Q: What is the target, and what is its site like?

A: It is phosphoglycerate kinase, a glycolytic enzyme, from Pseudomonadota, possibly just one domain. The site spans helices, loops and a strand, mixing basic and nonpolar side chains. All structures and binding outcomes here come from computation, not experiment.

Q: The target sequence is: MSVIKMTDLDLAGKRVFIRADLNVPVKDGKVTSDARIRASLPTIELALKQGAKVMVTSHLGRPTEGEYNEEFSLLPVVNYLKDKLSSPVRLVKDYLDGVEVAEGELVVLENVRFNKGEKKDDETLSKKYAALCDVFVMDAFGTAHRAQASTHGIGKFADVAVQVHCWLTNWKLWAKP

The starting 63-residue minibinder is: ELEERARETFRRLRRMGFDPEFEKDDDDDDEYFVFFDEGHDFWILLFFRDKGEYVVKVFRYRQ

Structure prediction before any mutation:
């Protein structure tokens, strides 16, 4: 994976796949804590402002791979983003073989854990993700320590891969009583 | 144990005068977040277990 800052890229007109951390608590179809979405917005907004064709996705909960489950749909996050962003926002469920995205549009790709092979970093799935985009952006701070198809494998096959987040420290001593 | 450590950190931040948020992550392994604002910075503390050890990763986002 190349070590390039996202701010150094010209994203205009490019297909941008952002792996964010949108695994937020949901109750009665509504986001009940938006802290992780708020942390993810700067990356999404940067790409949209440049006129990119933006796709964003995440895992949500622990669905069974290979099965759709409405309880774990990203729809509540889509509804949140519609209220926060001036750009058009929509959910796409069937995206593995391609998706059309307009410049300045935000498409939320349905929960990556519905896809069989996500957690085991499946190569075939990773290649399908990479084929969706010109630029892969890794911004999933909560899963940065896991090698999964949407967080790791995609970066092997994407034309350009960048990582947005970095941690400041590893505070083992902070965990003391 | 891990949850207790995360909740202790949350309470400590509250006693220090911050207004933190606490979240349990419902991923494959138990993981916990503590979020808080400090001036123009948004801090994320991620508590998880790596190879039997308790680890806390700290992220800072400038708002």
């Amino acid at each position: 994976m190349s070590v390039i800052k996202m701010t150094d890229l010209d994203l205009a007109g490019k297909r941008v796949f952002i792996r964010a951390d949108l695994n937020v608590p949901v109750k009665d179809g509504k986001v009940t804590s938006d802290a992780r979405i708020r942390a993810s917005l700067p990356t999404i907004e940067l790409a949209l402002k440049q006129g990119a064709k933006v796709m964003v996705t995440s895992h949500l909960g622990r669905p069974t791979e290979g099965e759709y489950n409405e309880e774990f749909s990203l729809l509540p996050v889509v509804n949140y983003l519609k209220d926060k962003l001036s750009s058009p926002v929509r959910l796409v469920k069937d995206y593995l073989d391609g998706v059309e995205v307009a410049e300045g549009e935000l498409v939320v790709l349905e929960n990556v854990r519905f896809n069989k092979g996500e957690k085991k970093d499946d190569e075939t799935l990773s290649k399908k993700y990479a084929a969706l985009c010109d630029v892969f952006v890794m911004d999933a701070f909560g899963t940065a320590h896991r090698a999964q198809a949407s967080t790791h494998g995609i970066g092997k096959f994407a034309d350009v891969a960048v990582q947005v987040h970095c941690w400041l420290t590893n505070w083992k001593l902070w965990a003391k009583p | 144990e891990l949850e207790e450590r995360a909740r202790e950190t949350f309470r400590r931040l509250r006693r220090m005068g911050f207004d933190p948020e606490f979240e349990k992550d419902d991923d494959d392994d138990d993981e916990y977040f503590v979020f808080f604002d400090e001036g123009h910075d948004f801090w994320i503390l991620l508590f998880f277990r790596d190879k039997g050890e308790y680890v806390v990763k700290v992220f800072r986002y400038r708002q």

What net effect on binding is predicted for the binder edits Thr9→Glu in the helix, Asp28→Lys in a loop and Glu53→Lys in strand 4?

A: The start has no reliable pose, so these residues have no known partners. No net effect is predicted. The variant also lacks a pose, and the start remains the best design so far.

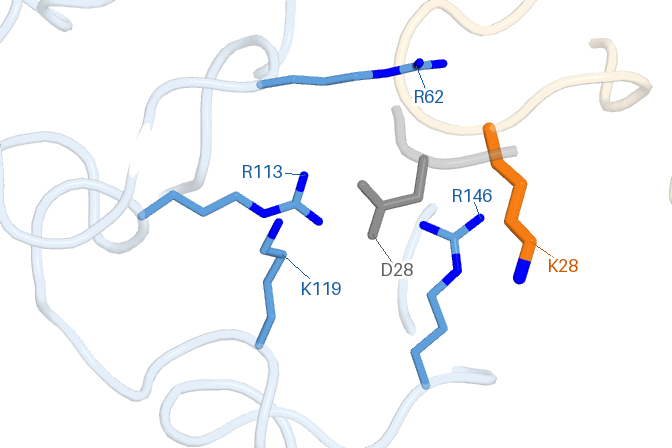
Asp28→Lys near target Arg62, Arg113, Lys119 and Arg146, with the old side chain gray, the new one orange and target residues blue. Only one of the repeated predictions is pictured each time, with dashes for its possible hydrogen bonds; the discussion ignores those that don't recur across predictions.

Q: Is Glu8→Phe, in the helix, predicted to help or hurt?

A: Neither. No credible complex emerges with either side chain, and the start stays.

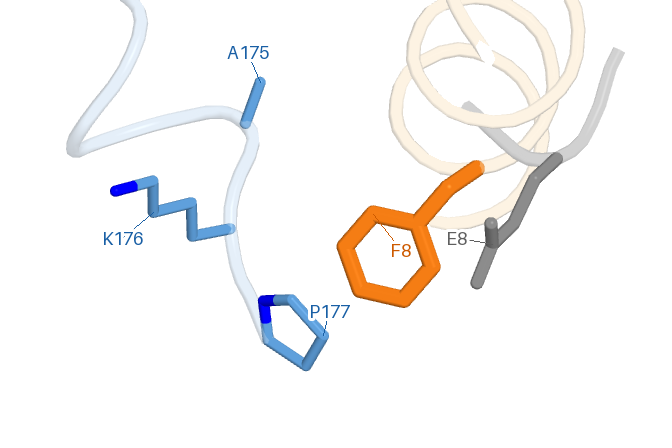
Glu8→Phe with target Ala175, Lys176 and Pro177.

Q: A colleague expects weaker binding from Phe47→Ile and Phe59→Leu, in strands 3 and 4. Do the predictions agree?

A: No, predicted binding is comparable, and the start stays. With neither design convincingly docked, this says little about those rings.

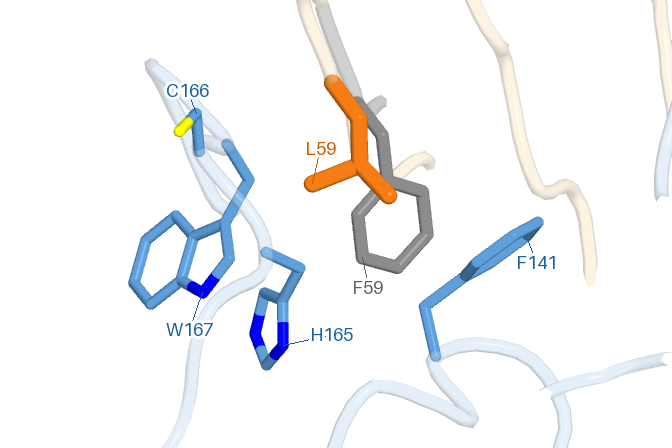
Phe59→Leu with target Phe141, His165, Cys166 and Trp167.

Q: What is the net effect of Glu23→Gln in strand 1 with Lys57→Asp in strand 4, neither having a known partner?

A: A predicted gain, and this becomes the best design so far. A definite pose appears, with binder Gln23 hydrogen-bonding to target Ser33 and Arg36, and Asp57 grazing target Thr169 and Asn170. An amide can both donate and accept hydrogen bonds, which may suit that spot, but neither edit is isolated.

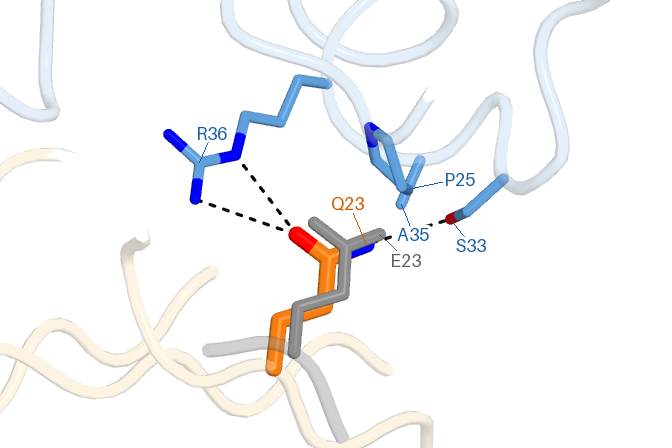
Glu23→Gln with target Pro25, Ser33, Ala35 and Arg36.

Q: Do Asp26→Glu, Glu31→Ala and Tyr61→Phe help or hurt?

A: Loop residue Asp26 hydrogen-bonds to target Asn23. Glu31, in strand 2, hydrogen-bonds to target His145 and salt-bridges Arg146. Tyr61, in strand 4, rests against target Ala39, Phe141, Cys166 and Asp139, hydrogen-bonding to the last. The edits are predicted to hurt and are dropped. The pose becomes uncertain, perhaps because several polar links change at once.

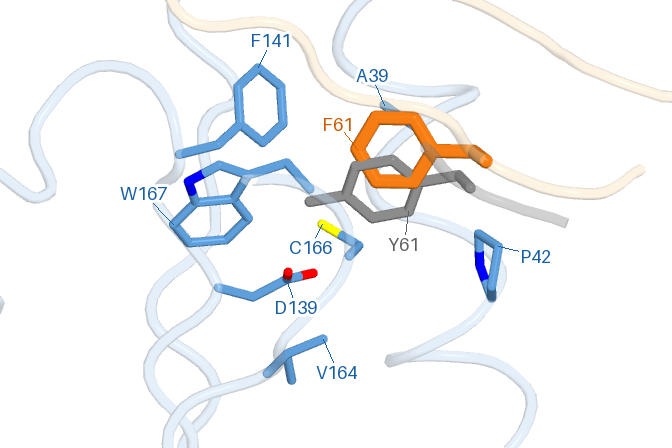
Tyr61→Phe with target Ala39, Asp139, Phe141 and Cys166.

Q: Is my colleague right that Glu21→Asp, Phe42→Ile and Glu53→Asp should weaken predicted binding?

A: Glu21, in strand 1, hydrogen-bonds to target Ser33. Phe42, in strand 3, covers target Ala35, Arg38 and Ala39, and Glu53 salt-bridges target Lys172. Yes, predicted binding is far weaker, so the variant is discarded. No dependable pose remains. The shorter acids may fall short of their partners, or isoleucine may fit badly.

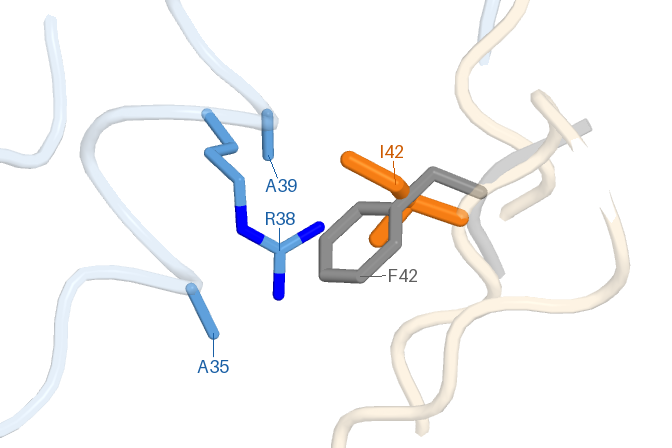
Phe42→Ile with target Ala35, Arg38 and Ala39.

Q: What is the net effect of Glu21→Gln with Tyr54→Phe?

A: Glu21 has its bond to target Ser33, while Tyr54, in strand 4, only brushes target Lys172 and Ala175. A net loss is predicted, and the pair is dropped. The pose is no longer trustworthy. Position 21 may need its charge, though the missing tyrosine hydroxyl could also matter.

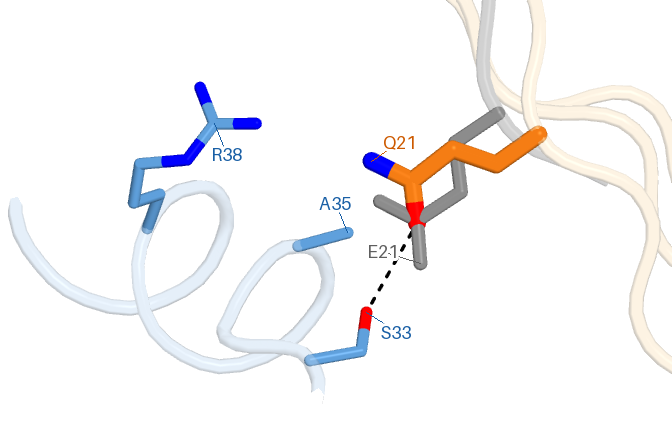
Glu21→Gln with target Ser33, Ala35 and Arg38.

Q: Do Asp26→Ser and Phe35→Pro help or hurt?

A: Asp26 bonds to target Asn23, and Phe35, in strand 2, lies on target Ala35 and Arg36. Neither, by prediction, so the best design so far stands. Ser26 skims target Arg62, and Pro35 keeps only Ala35. Binder Leu46 gains target Phe141 and binder Gln63 bonds to Arg38, while links to target His145, Trp171 and Lys172 go. These shifts may cancel.

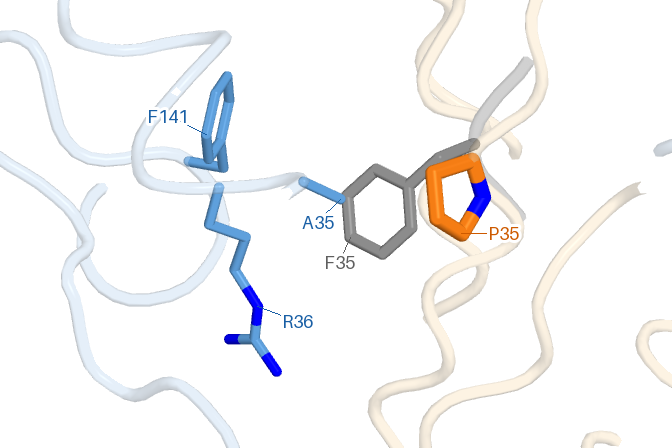
Phe35→Pro with target Ala35, Arg36 and Phe141.

Q: My colleague expects poorer binding from Asp26→Asn with Phe48→Leu. Is that the prediction?

A: Asp26 bonds to target Asn23, and Phe48, in strand 3, leans on target His145. Yes, predicted binding falls steeply, and both edits are rejected. The variant has no settled pose. Since the Ser26 variant does without the acid, the lost ring is a plausible cause, though unproven.

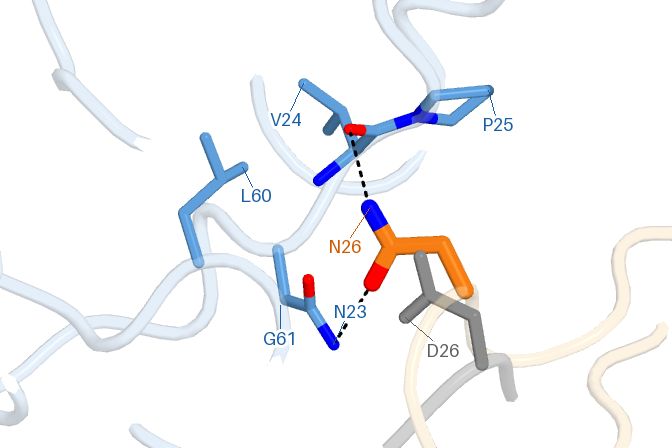
Asp26→Asn with target Asn23, Val24 and Pro25.

Q: What is the net effect of Phe59→Leu alone, on the present design?

A: Phe59 now nestles against target Phe141 and Trp167. A large loss is predicted, so phenylalanine stays. With leucine there is no reliable pose, suggesting that this aromatic patch needs a broad, flat partner. The same edit looked neutral earlier, when there was no pose to lose.

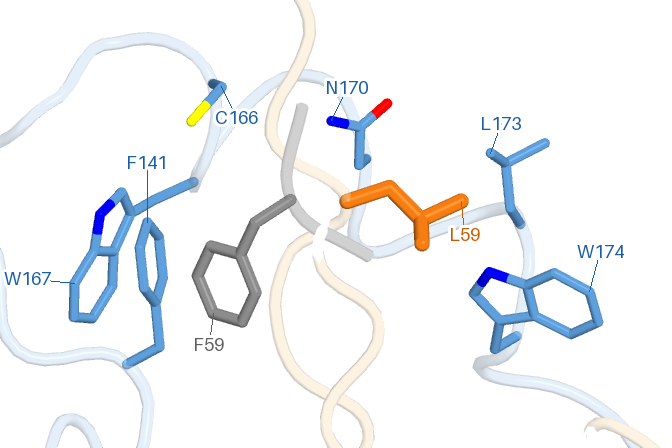
Phe59→Leu with target Phe141, Cys166 and Trp167.

Q: Does Val55→Leu, in strand 4, help or hurt?

A: Val55 lightly touches target Asn170, Trp171 and Lys172. The edit is predicted to do neither and is not kept. Leu55 is similarly peripheral, brushing target Trp171, Lys172 and Leu173. Contacts added elsewhere, including a salt bridge from binder Asp28 to target Lys119, bring no evident benefit.

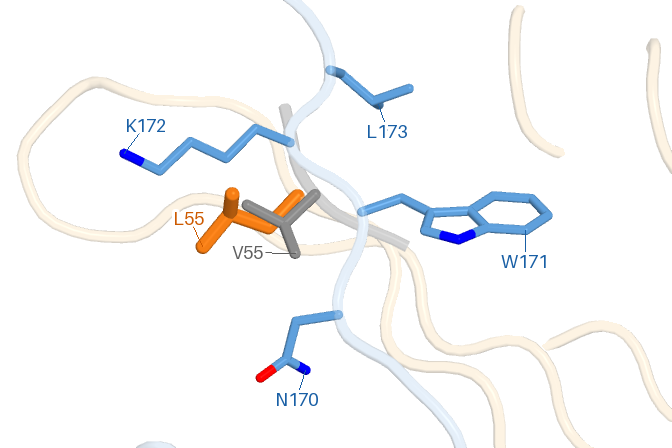
Val55→Leu with target Asn170, Trp171, Lys172 and Leu173.

Q: Would the loop edit Asp27→Glu weaken predicted binding, as my colleague thinks?

A: Asp27 salt-bridges target Arg113 and has a backbone hydrogen bond with target Arg62. No, predicted binding is stronger, making this the best design so far. Glu27 retains Arg113, and also pairs with and lies along target Arg146. The extra methylene probably lets one carboxylate reach both arginines.

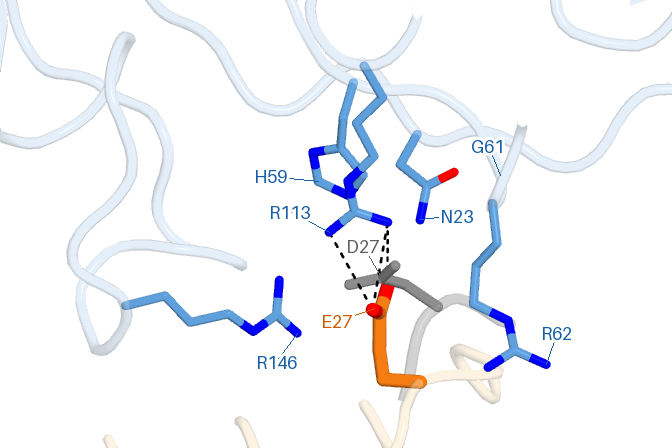
Asp27→Glu with target Arg62, Arg113 and Arg146.

Q: What is the net effect of Glu21→Met, Glu53→Leu and Val55→Ser?

A: The glutamates engage target Ser33 and Lys172 respectively, and Val55 grazes target Asn170. A large loss is predicted, and nothing is carried forward. No convincing pose survives. Nonpolar side chains cannot replace the glutamates' polar bonds, a likely explanation, although the edits cannot be separated.

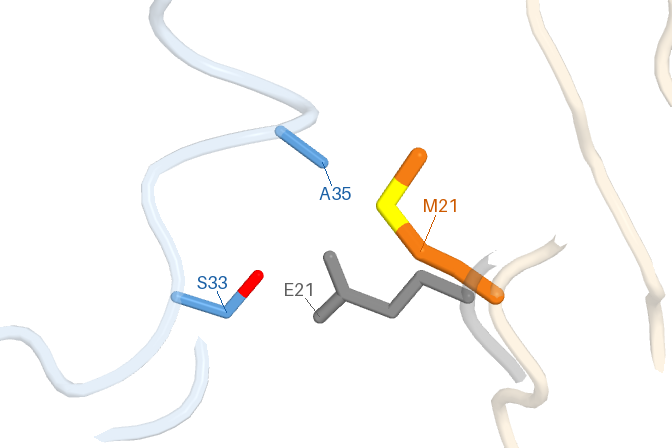
Glu21→Met, overlaid on the earlier design's pose, with target Ser33 and Ala35.

Q: Does Phe59→Met help or hurt?

A: In this design Phe59 contacts target Phe141 and Leu168. The edit is predicted to hurt and is dropped. Met59 reaches target Phe141 and Trp167, but binder Glu27 loses its bridge to target Arg146 and binder Tyr61 leaves Phe141. As with leucine, being nonpolar seems insufficient without the ring.

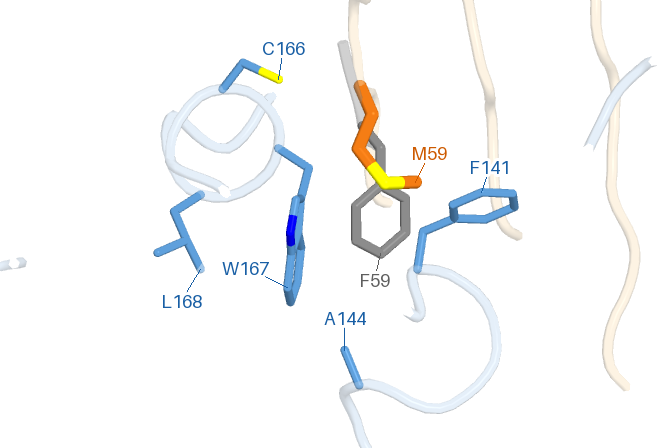
Phe59→Met with target Phe141, Trp167 and Leu168.

Q: My colleague suspects that the variant with Phe42→Leu, Asp50→His and Arg62→Pro is predicted to bind more poorly. Is that so?

A: Phe42 covers target Ala35, Arg38 and Ala39. Asp50, in strand 3, has no lasting partner, and binder Arg62, in strand 4, skims target Pro42. No, predicted binding improves, and this is now the best design so far. The replacements keep much the same contacts, while binder Gln63 now lies against target Arg38 and hydrogen-bonds to its side chain and backbone. Proline may steady the binder's tail, but no edit can be credited alone.

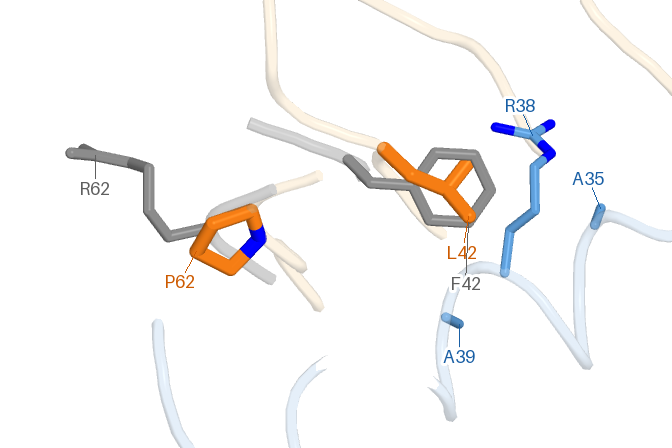
Phe42→Leu and Arg62→Pro with target Ala35, Arg38 and Ala39.

Q: What is the net effect of Arg5→His with Tyr61→Val?

A: Arg5, in the helix, touches target Pro177. Tyr61 sits on target Ala39 and Phe141 and bonds to Asp139. A net gain is predicted, and the pair joins the best design so far. His5 settles on target Leu173 and Ala175, while Val61 keeps only Ala39. Binder Tyr54 gains a backbone-to-backbone hydrogen bond with target Leu173, and binder Glu31 and Glu53 pack against target Gly142 and Lys172 respectively. Better strand pairing may outweigh the lost contacts, with either edit responsible.

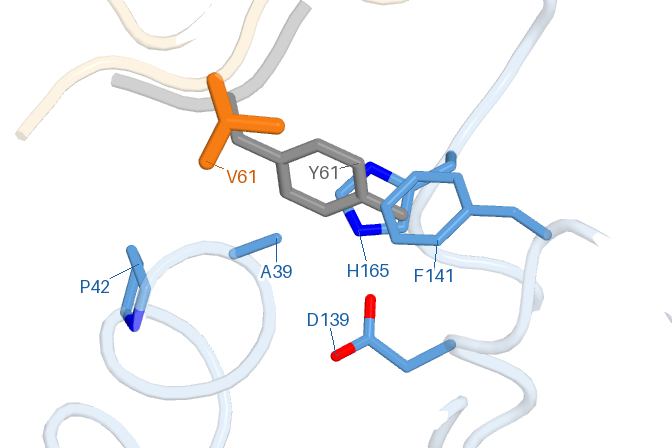
Tyr61→Val with target Ala39, Asp139 and Phe141.

Q: Does Ile44→Phe, in strand 3, help or hurt?

A: Ile44 presses against target Phe141. The edit is predicted to hurt badly, so isoleucine stays. Phe44 touches more, adding target Ala35, Arg36 and Ala39, but binder His5, Glu31 and Glu53 lose their packing on target Leu173, Gly142 and Lys172. The bulky ring probably pries other parts of the interface apart.

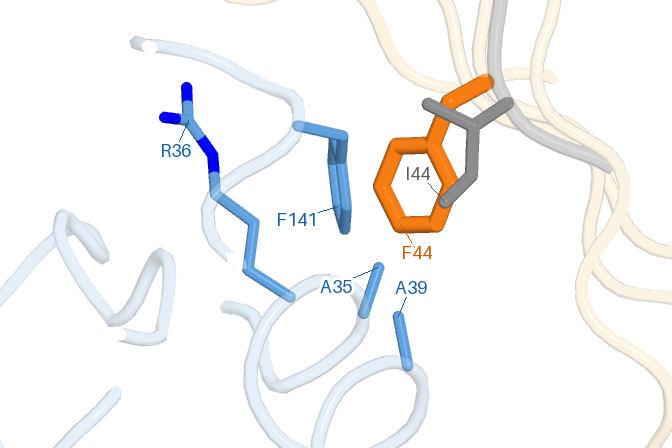
Ile44→Phe with target Ala35, Arg36, Ala39 and Phe141.

Q: Is my colleague right to expect weaker binding from Val56→Ile?

A: Val56, in strand 4, pairs its backbone with target Trp171 and packs against Trp171 and Leu173. No, predicted binding is comparable, and valine is retained. Ile56 keeps only Leu173, and binder Asp57 loses target Trp167 and Asn170. The contacts do not explain why this costs so little.

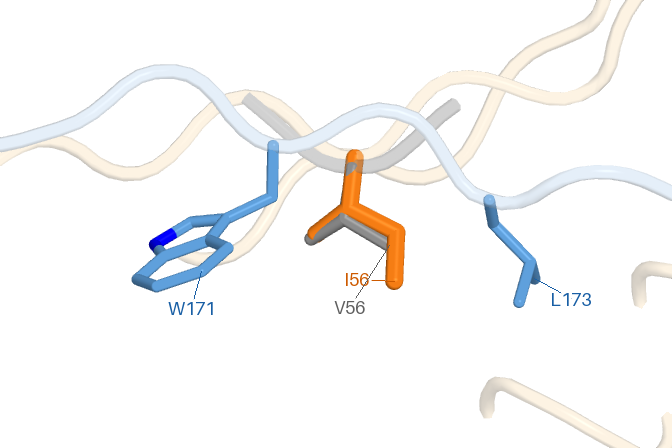
Val56→Ile with target Trp171 and Leu173.

Q: What is the net effect of Phe35→Met?

A: Phe35 lies on target Ala35 and Arg36. No net effect is predicted, and the edit is not adopted. Met35 keeps Ala35, while binder Leu42 and Leu46 gain target Ala35 and Phe141 respectively. As in the proline variant, neighbors may compensate for the ring.

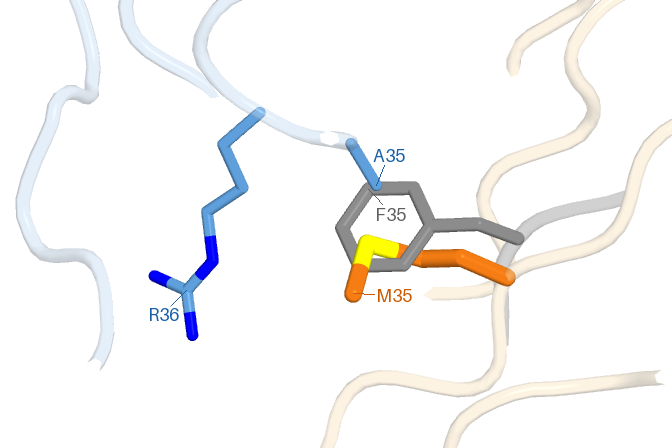
Phe35→Met with target Ala35 and Arg36.

Q: Which design is best overall?

A: The one carrying Arg5→His, Glu23→Gln, Asp27→Glu, Phe42→Leu, Asp50→His, Lys57→Asp, Tyr61→Val and Arg62→Pro. It has a confidently modelled interface and is predicted to bind far better than the start.

Its sequence is: ELEEHARETFRRLRRMGFDPEFQKDDEDDDEYFVFFDEGHDLWILLFFRHKGEYVVDVFRVPQ

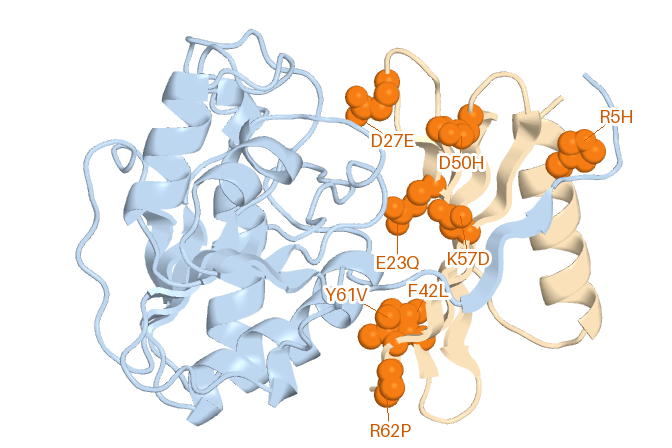
The final complex, with the target pale blue, the binder pale orange and side chains that differ from the start as orange spheres.

Q: What does this target want from a binder?

A: The predictions favor a strand that pairs with the target's backbone, through binder Tyr54, Val56 and Val58, along target Leu168 to Leu173. At target Phe141 they favor an aromatic ring at binder position 59 and compact isoleucine at 44. Binder Leu42 and Val61 suffice against target Ala39, and Phe48 covers target His145.

Around this core they favor acids facing basic residues: binder Glu27, with the reach for target Arg113 and Arg146, Glu31 at Arg146, and Glu53 at Lys172. Binder Glu21 and Gln23 supply hydrogen bonds to target Ser33, and Gln63 to target Arg38.

Binder positions 35, 55 and 56 appear to tolerate the edits tried. The predictions argue against leucine or methionine at 59 and phenylalanine at 44. Less firmly, since those edits came in groups, they argue against replacing Glu21, Glu31, Phe48 or Glu53.